Student: The target is a VOC domain-containing protein from Actinomycetes.

Target sequence: MSAGTFVNLPADDLDRAVEFFTALGFTAGPRQPGGESAQLTLGGATHLILHTPAAFAAFAGAGVCDTATSREVIVGLGVDRPERVDALVDAAVLAGGTSLGPGQDIGFGYMRGFRDLDGHQWSFLHVPG

Starting minibinder sequence: DIEYAIVFPFDPKKNDIFDPEFVDAGVENAKEQLIVFDGIKDPDFAELIARTFLEALKKQYSQ

Structure prediction before any mutation:
């Protein structure tokens, strides 16, 4: 039985970040006007919760990481075909993200990375089952 | 159509992605996430996913 994955990240501009992830095909949940968070799903059990930086710092009990110079996590998301890896990273770049270079072919697996609008690092990967 | 997720703790100021012990620990952590949170039932497949993720990151950082 799977429990699902909820990734919590700060975003400077929730509206822009929601637009970015919906351009990749994530589904945005309902939001309150002036709210401090936004939730997205991409199907399955994977969810992203975005918080204003102040709300994230209060929630975490620590300062927000400067993604220009540091990483805290890298998120990998599995897809069912290798061409989806390139399609999704290309969509991220068109939405204003930054490609981290060409895809990496690891024998029977393929992965490609990008940074979102807030500099968080993501990858899509496909591993034939 | 996202099938699974790996959340990999990584700070290049503290972690060396080229250190085999760090990579092996990362693979075991990612494998556990895949089995427990994503419901991957075949541990060999979970390990293959985890190794693909870690080895691809290693190649990406070698550029």
């Amino acid at each position: 039985m799977s429990a699902g994955t909820f990734v919590n990240l700060p975003a400077d501009d929730l509206d822009r970040a929601v637009e970015f992830f919906t351009a990749l095909g994530f589904t945005a949940g309902p939001r309150q006007p002036g709210g401090e968070s936004a939730q997205l799903t991409l199907g399955g059990a994977t969810h992203l919760i975005l918080h204003t930086p102040a709300a994230f710092a209060a929630f975490a009990g620590a300062g927000v990481c400067d993604t220009a110079t540091s990483r805290e996590v890298i998120v990998g998301l599995g897809v069912d075909r290798p061409e989806r890896v390139d399609a999704l990273v290309d969509a991220a770049v068109l939405a204003g993200g930054t490609s981290l270079g060409p895809g990496q072919d690891i024998g029977f697996g393929y992965m490609r990375g990008f940074r979102d609008l807030d500099g968080h690092q993501w990858s899509f990967l496909h591993v034939p089952g | 159509d996202i099938e699974y997720a790996i959340v990999f703790p990584f700070d290049p100021k503290k972690n060396d992605i080229f250190d085999p012990e760090f990579v092996d620990a990362g693979v075991e952590n990612a494998k556990e996430q895949l089995i427990v949170f994503d419901g991957i039932k075949d541990p060999d497949f979970a390990e293959l996913i985890a190794r693909t993720f870690l080895e691809a990151l290693k190649k990406q950082y070698s550029q």

All structures and outcomes here are computed predictions, untested by experiment.

The first mutant has alanine in place of Tyr4 and lysine in place of Tyr61. Is that likely to harm binding?

Tutor: Binder Tyr4, on the strand, pairs its backbone with target Gly78 and rests on Gly78 and Leu125. Binder Tyr61, in the second helix, hydrogen-bonds to target Gln121. Yes, it is likely very harmful. The mutant cannot be placed reliably, and either loss could be responsible.

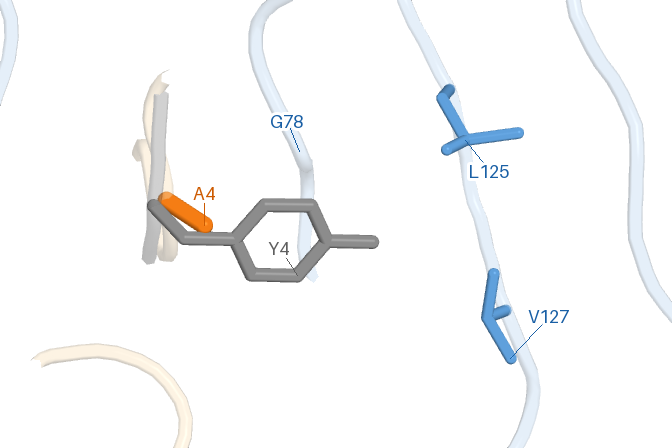
Alanine in place of binder Tyr4, with the old side chain gray, the new one orange, and target Gly78, Leu125 and Val127 blue. Only one of the repeated predictions is pictured each time, with dashes for its possible hydrogen bonds; the text follows the consensus of the predictions, so the two can differ.

Student: Phe53, in the binder's second helix, lies against target Ile74, Gly76 and Met111. Determine whether binding rises with isoleucine in place of Phe53.

Tutor: No, predicted binding falls sharply, and no dependable pose emerges. Glycine has no side chain, so it probably leaves a hollow that a flat ring covers better than the shorter, branched isoleucine.

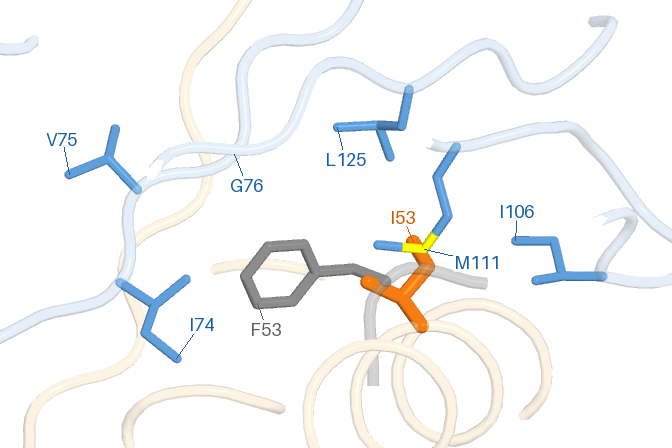
Isoleucine in place of binder Phe53, near target Ile74, Gly76 and Met111.

Student: Does binding get worse or better with tyrosine in place of both Phe53 and Leu57? That leucine, one helical turn along, touches target Ile74 and Met111.

Tutor: Much worse, most likely. The binder's position becomes uncertain. The hydroxyls may be costly to bury in this nonpolar patch, or the added bulk may not fit.

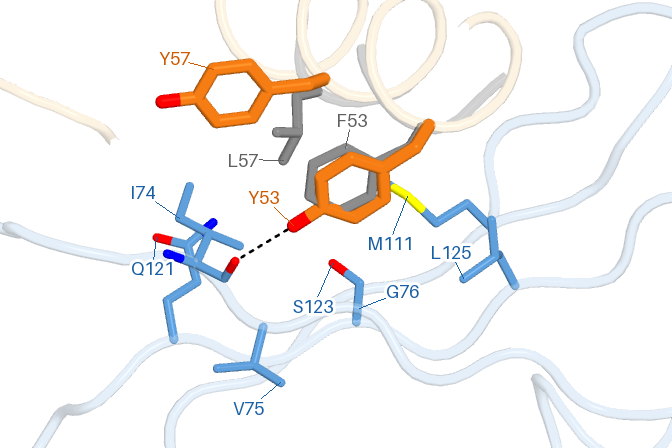
Tyrosines in place of binder Phe53 and Leu57, near target Ile74, Gly76 and Met111.

Student: Binder Asp1 forms a salt bridge with target Arg84 but sits near the like-charged Asp80. Does lysine in place of Asp1, with asparagine in place of Tyr4, bring stronger binding than the running best?

Tutor: No, modelled binding weakens greatly, with no trustworthy pose. Both mutants lacking binder Tyr4 fare badly, suggesting that its ring matters, though neither isolates it.

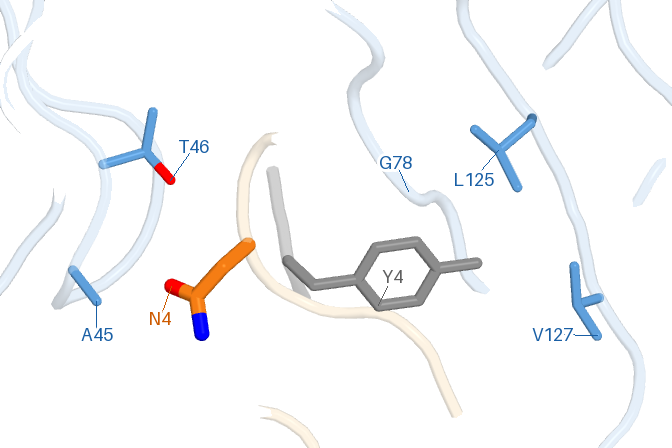
Asparagine in place of binder Tyr4, near target Gly78, Leu125 and Val127.

Student: Identify the impact of valine in place of Thr52, a second-helix residue touching target Ile106, Gly109 and Val127.

Tutor: Predicted binding strength increases, and this mutant replaces the start as the running best. Valine keeps those contacts and adds target Phe108. It has threonine's shape with a methyl for the hydroxyl, which probably suits these greasy surroundings.

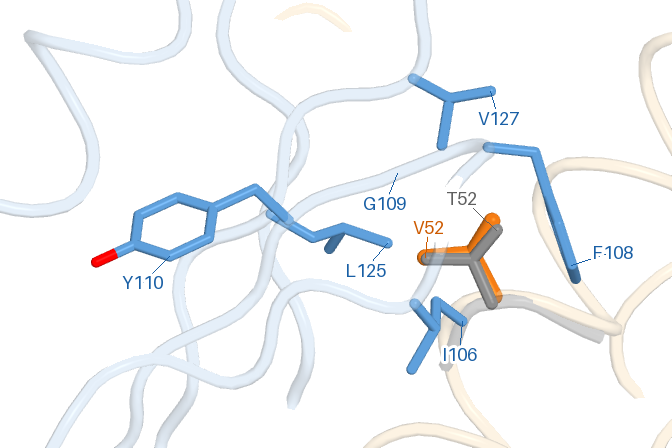
Valine in place of binder Thr52, near target Ile106, Phe108, Gly109 and Val127.

Student: Ala56, on the same binder helix, touches target Met111. Is binding lower or higher with glutamate in place of Ala56?

Tutor: Far lower, by prediction. Glutamate still meets Met111, and binder Gln60 gains a hydrogen bond to target Gln121, but binder Lys13 and Lys59 lose theirs to the target backbone. A long, charged side chain probably fits poorly in this snug, nonpolar spot.

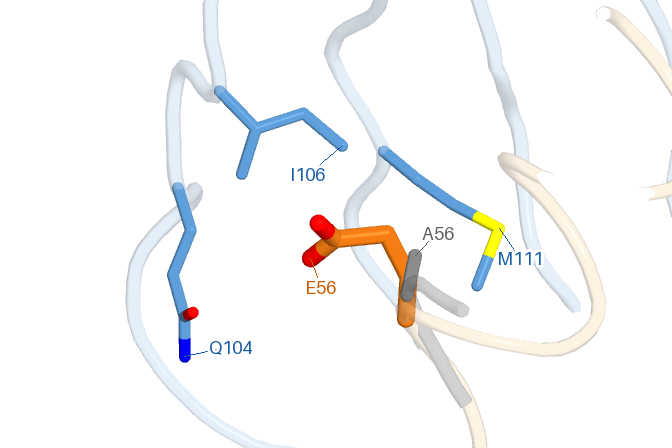
Glutamate in place of binder Ala56, near target Gln104, Ile106 and Met111.

Student: Are methionine in place of Ile2 and aspartate in place of Phe10 likely to be harmful together?

Tutor: These loop residues flank the binder's strand. Ile2 nestles among target Phe26, Leu42, Gly43, Leu77 and Phe124, while binder Phe10 touches target Ile74 and pairs backbones with Glu72. Yes, they are likely very harmful. No reliable pose remains, perhaps because hydrophobic anchoring suffers at one or both ends of the strand.

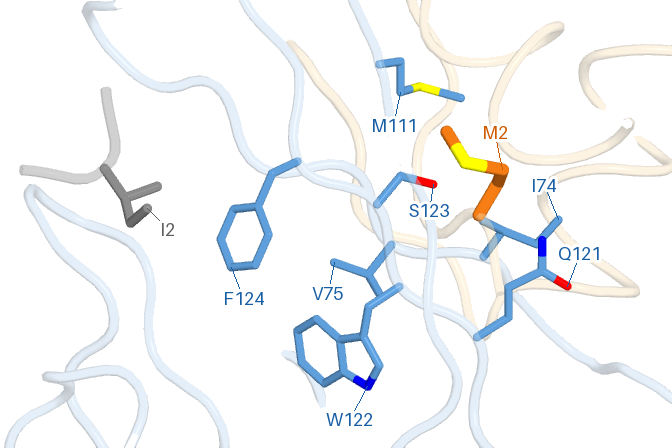
Methionine in place of binder Ile2, with the mutant overlaid on the earlier design's pose and target Ile74, Met111 and Phe124 drawn.

Student: Binder Asp11, in a loop, touches target Arg71, and binder Asp38, in the first helix, grazes target Thr46. Determine whether binding rises with asparagine in place of each.

Tutor: No, computed binding stays about flat, so neither is kept. Binder Asn11 hydrogen-bonds to target Glu72, and binder Asn38 remains peripheral. Gains and losses elsewhere may offset each other, and neither charge seems essential.

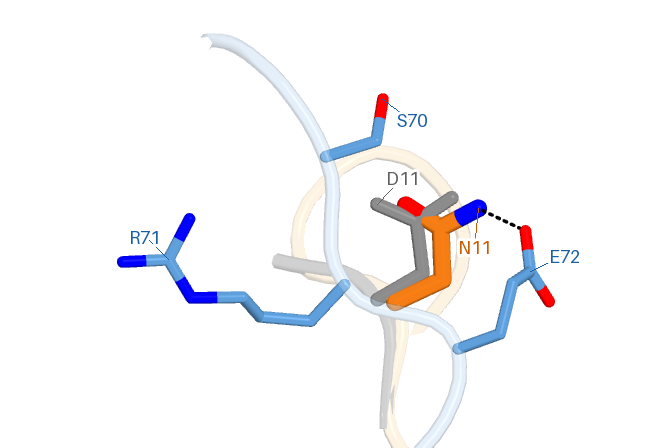
Asparagine in place of binder Asp11, near target Ser70, Arg71 and Glu72.

Student: In the running best, Asp1 only brushes target Gly78, Val79, Asp80 and Arg84. Can you tell me whether binding gets worse or better with isoleucine in place of Asp1 and asparagine in place of Phe53?

Tutor: Far worse, most likely, with no convincing placement. Small, polar asparagine is presumably a poor cover for target Ile74, Gly76 and Met111, although the other substitution may contribute.

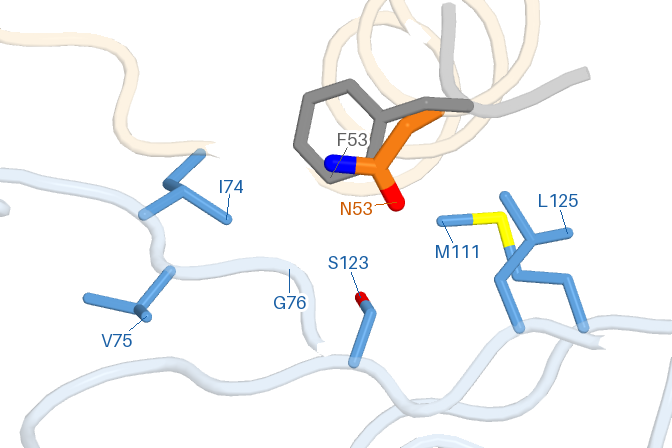
Asparagine in place of binder Phe53, near target Ile74, Gly76 and Met111.

Student: Does histidine in place of Leu57, with glutamine in place of Tyr61, bring about stronger binding than the running best?

Tutor: The leucine rests on target Ile74 and Met111, and the tyrosine hydrogen-bonds to target Gln121. No, predicted binding weakens greatly. Histidine keeps leucine's partners and adds a hydrogen bond to target Ser123, but glutamine makes no lasting contact. The new bond apparently cannot repay the lost tyrosine, the burial of a polar ring, or both.

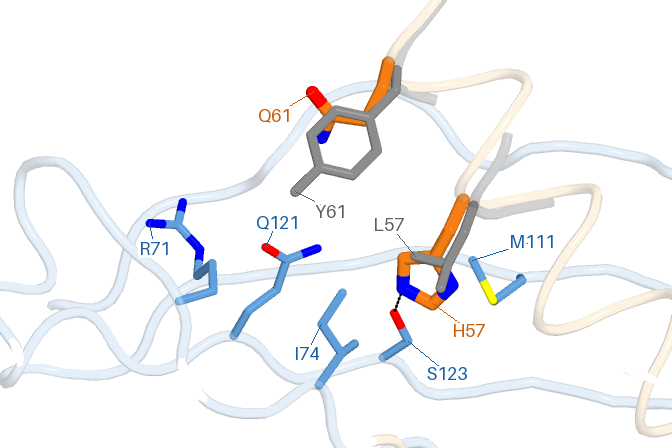
Histidine in place of binder Leu57 and glutamine in place of Tyr61, near target Ile74, Met111, Gln121 and Ser123.

Student: Identify the impact of tyrosine in place of the loosely engaged Asp1, plus phenylalanine in place of Ile49, which touches target Val127 from the second helix.

Tutor: Expected binding strength decreases steeply. The tyrosine hydrogen-bonds to the backbone of target Leu24 and Asp80 and leans on Arg84 and Leu88. The phenylalanine adds target Gly78 and Leu125, exactly the packing partners that binder Tyr4 loses. The new contacts may therefore displace more valuable ones.

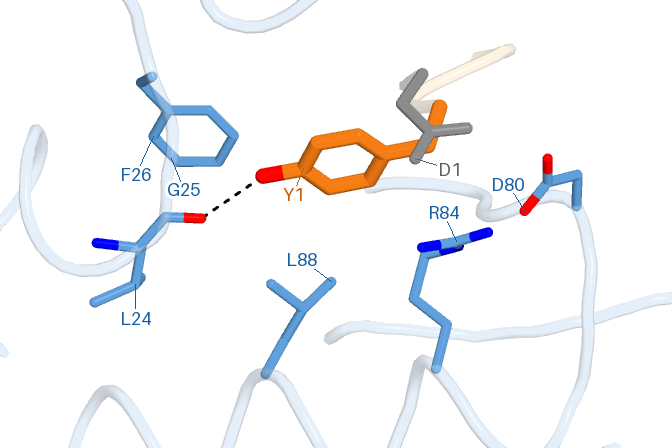
Tyrosine in place of binder Asp1, near target Leu24, Asp80, Arg84 and Leu88.

Student: Is binding lower or higher with asparagine in place of Asp38 and arginine in place of Phe45?

Tutor: The aspartate skims target Thr46, and the phenylalanine, in the second helix, lies on target Val127 and Gly129. Predicted binding is higher, so both substitutions join the running best. Arginine keeps the Gly129 contact and hydrogen-bonds to the backbone of target Val127 and Pro128, while asparagine still only skims Thr46. Donating hydrogen bonds to exposed carbonyls is a plausible reason, though arginine is not tested alone.

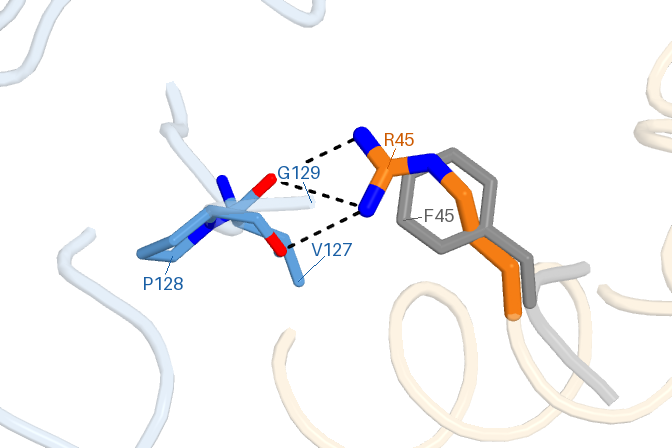
Arginine in place of binder Phe45, near target Val127, Pro128 and Gly129.

Student: Phe37, in the binder's first helix, just reaches target Thr5. Is leucine in place of Phe37 likely to be harmful?

Tutor: No, it is likely neutral, and the running best stands. Leucine makes only glancing contact with target Ala3, Gly4 and Thr5, so the ring seems to add little at this edge.

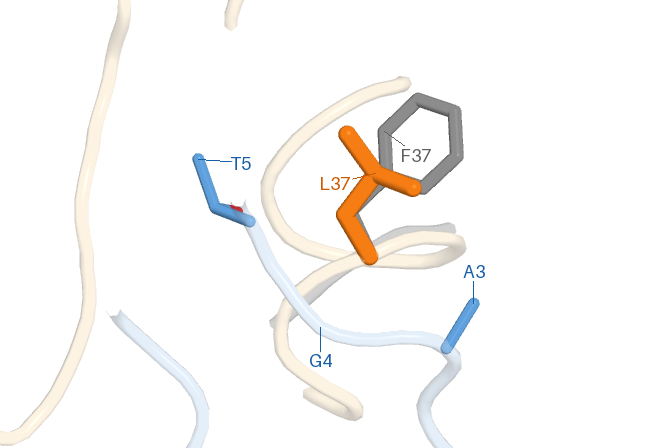
Leucine in place of binder Phe37, near target Ala3, Gly4 and Thr5.

Student: Determine whether binding rises with lysine in place of Arg45, which holds the target's tail, and phenylalanine in place of Leu57, which meets target Ile74 and Met111.

Tutor: No, it is predicted to fall a long way, and the pose is unresolved. Lysine may fail to reproduce arginine's spread of hydrogen bonds, or the ring may crowd leucine's site.

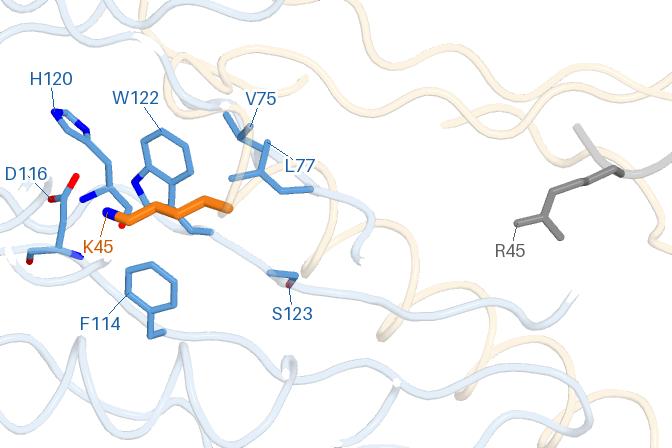
Lysine in place of binder Arg45, with the mutant overlaid on the earlier design's pose and target Val75, Leu77 and Trp122 drawn.

Student: Does binding get worse or better with just leucine in place of Phe53, over target Ile74, Gly76 and Met111?

Tutor: Much worse, most likely. Leucine loses Ile74 and Gly76 and scarcely reaches target Met111 and Leu125. As with isoleucine, being hydrophobic seems insufficient without the ring's reach and flat face.

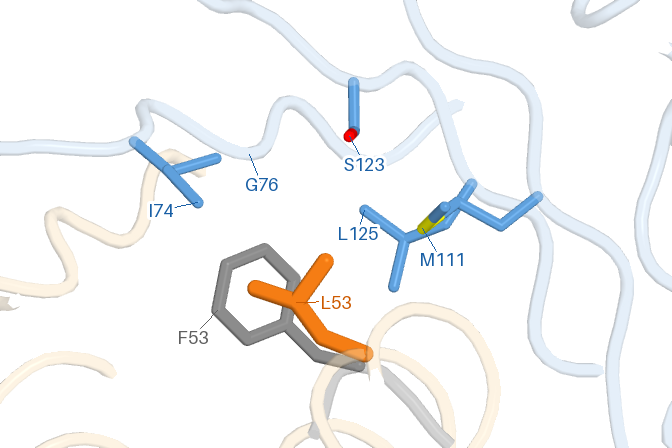
Leucine in place of binder Phe53, near target Ile74, Gly76, Met111 and Leu125.

Student: Does tyrosine in place of Lys14, with isoleucine in place of Val52, give stronger binding than the running best?

Tutor: The lysine, in a loop, has no consistent target partner, and the valine now touches target Phe108, Gly109 and Val127. No, computed binding weakens severely. Tyrosine finds no partner either. Isoleucine trades target Phe108 for Ile106, and binder Leu48 loses hold of that phenylalanine too. Extra bulk may shift the helix, though an effect of the tyrosine cannot be excluded.

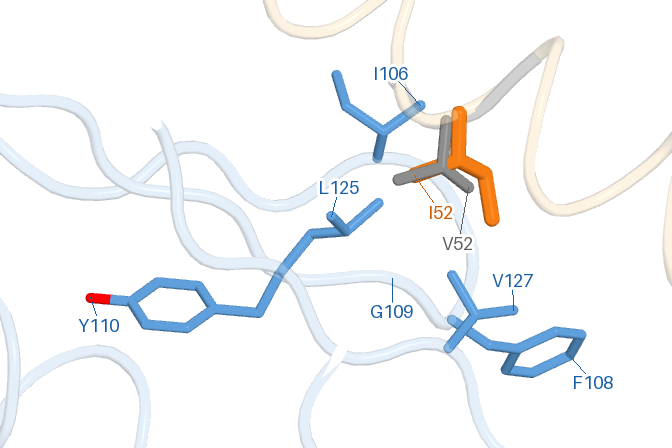
Isoleucine in place of binder Val52, near target Ile106, Phe108, Gly109 and Val127.

Student: Identify the impact of serine in place of Asp1 and lysine in place of Asp24.

Tutor: Binder Asp1 lightly brushes the target around Gly43, Asp80 and Arg84, while binder Asp24, in the first helix, has no persistent contact. Predicted binding strength increases, and both substitutions are kept. Serine remains marginal and lysine unengaged, so the contacts do not explain the gain.

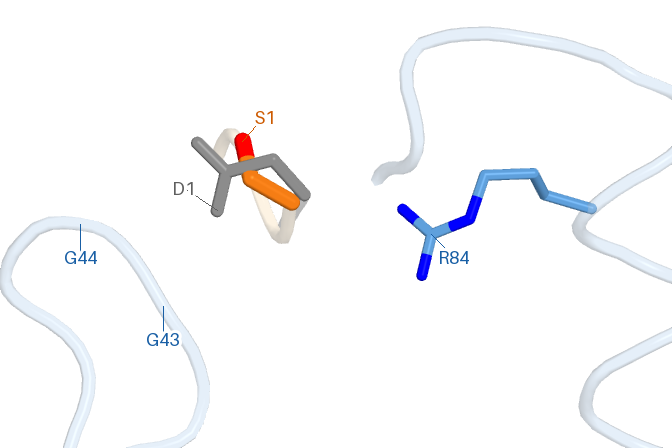
Serine in place of binder Asp1, near target Gly43, Gly44 and Arg84.

Student: Which design is best overall?

Tutor: That latest mutant, carrying Ser1, Lys24, Asn38, Arg45 and Val52. It is predicted to bind far better than the start, with a confidently modelled interface.

Final sequence: SIEYAIVFPFDPKKNDIFDPEFVKAGVENAKEQLIVFNGIKDPDRAELIARVFLEALKKQYSQ

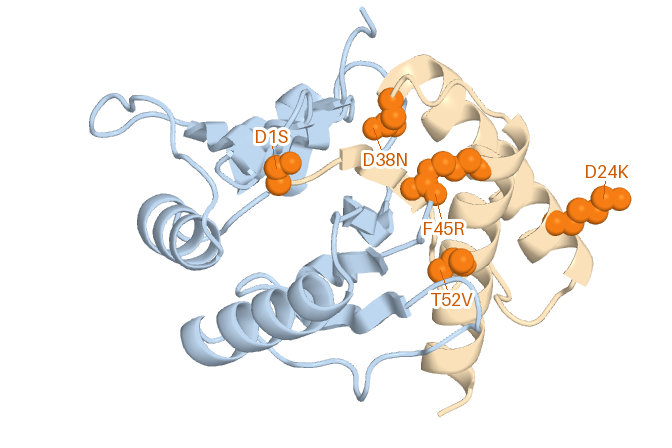
The final complex, with the target pale blue, the binder pale orange and the side chains that differ from the start as orange spheres.

Student: What does this target want from a binder?

Tutor: The predictions favor a strand whose backbone pairs with target Glu72, Ile74, Gly76 and Gly78. Binder Ile2, Tyr4 and Phe10 appear to anchor it with hydrophobic and aromatic side chains, though each is changed only alongside another residue.

Beside the strand, they favor a helix with a closely fitted nonpolar face. On the binder, that means phenylalanine at 53, valine at 52, a small residue such as alanine at 56, and probably aliphatic Ile49 and Leu57. Hydrogen bonds suit the ends of that face, where binder Arg45 meets the backbone of the target's tail and binder Tyr61 meets target Gln121.

They disfavor replacing binder Phe53, even with leucine or isoleucine, and bringing charge, polarity or extra bulk into the middle of that face. Peripheral binder positions 11, 37 and 38 appear to tolerate conservative changes.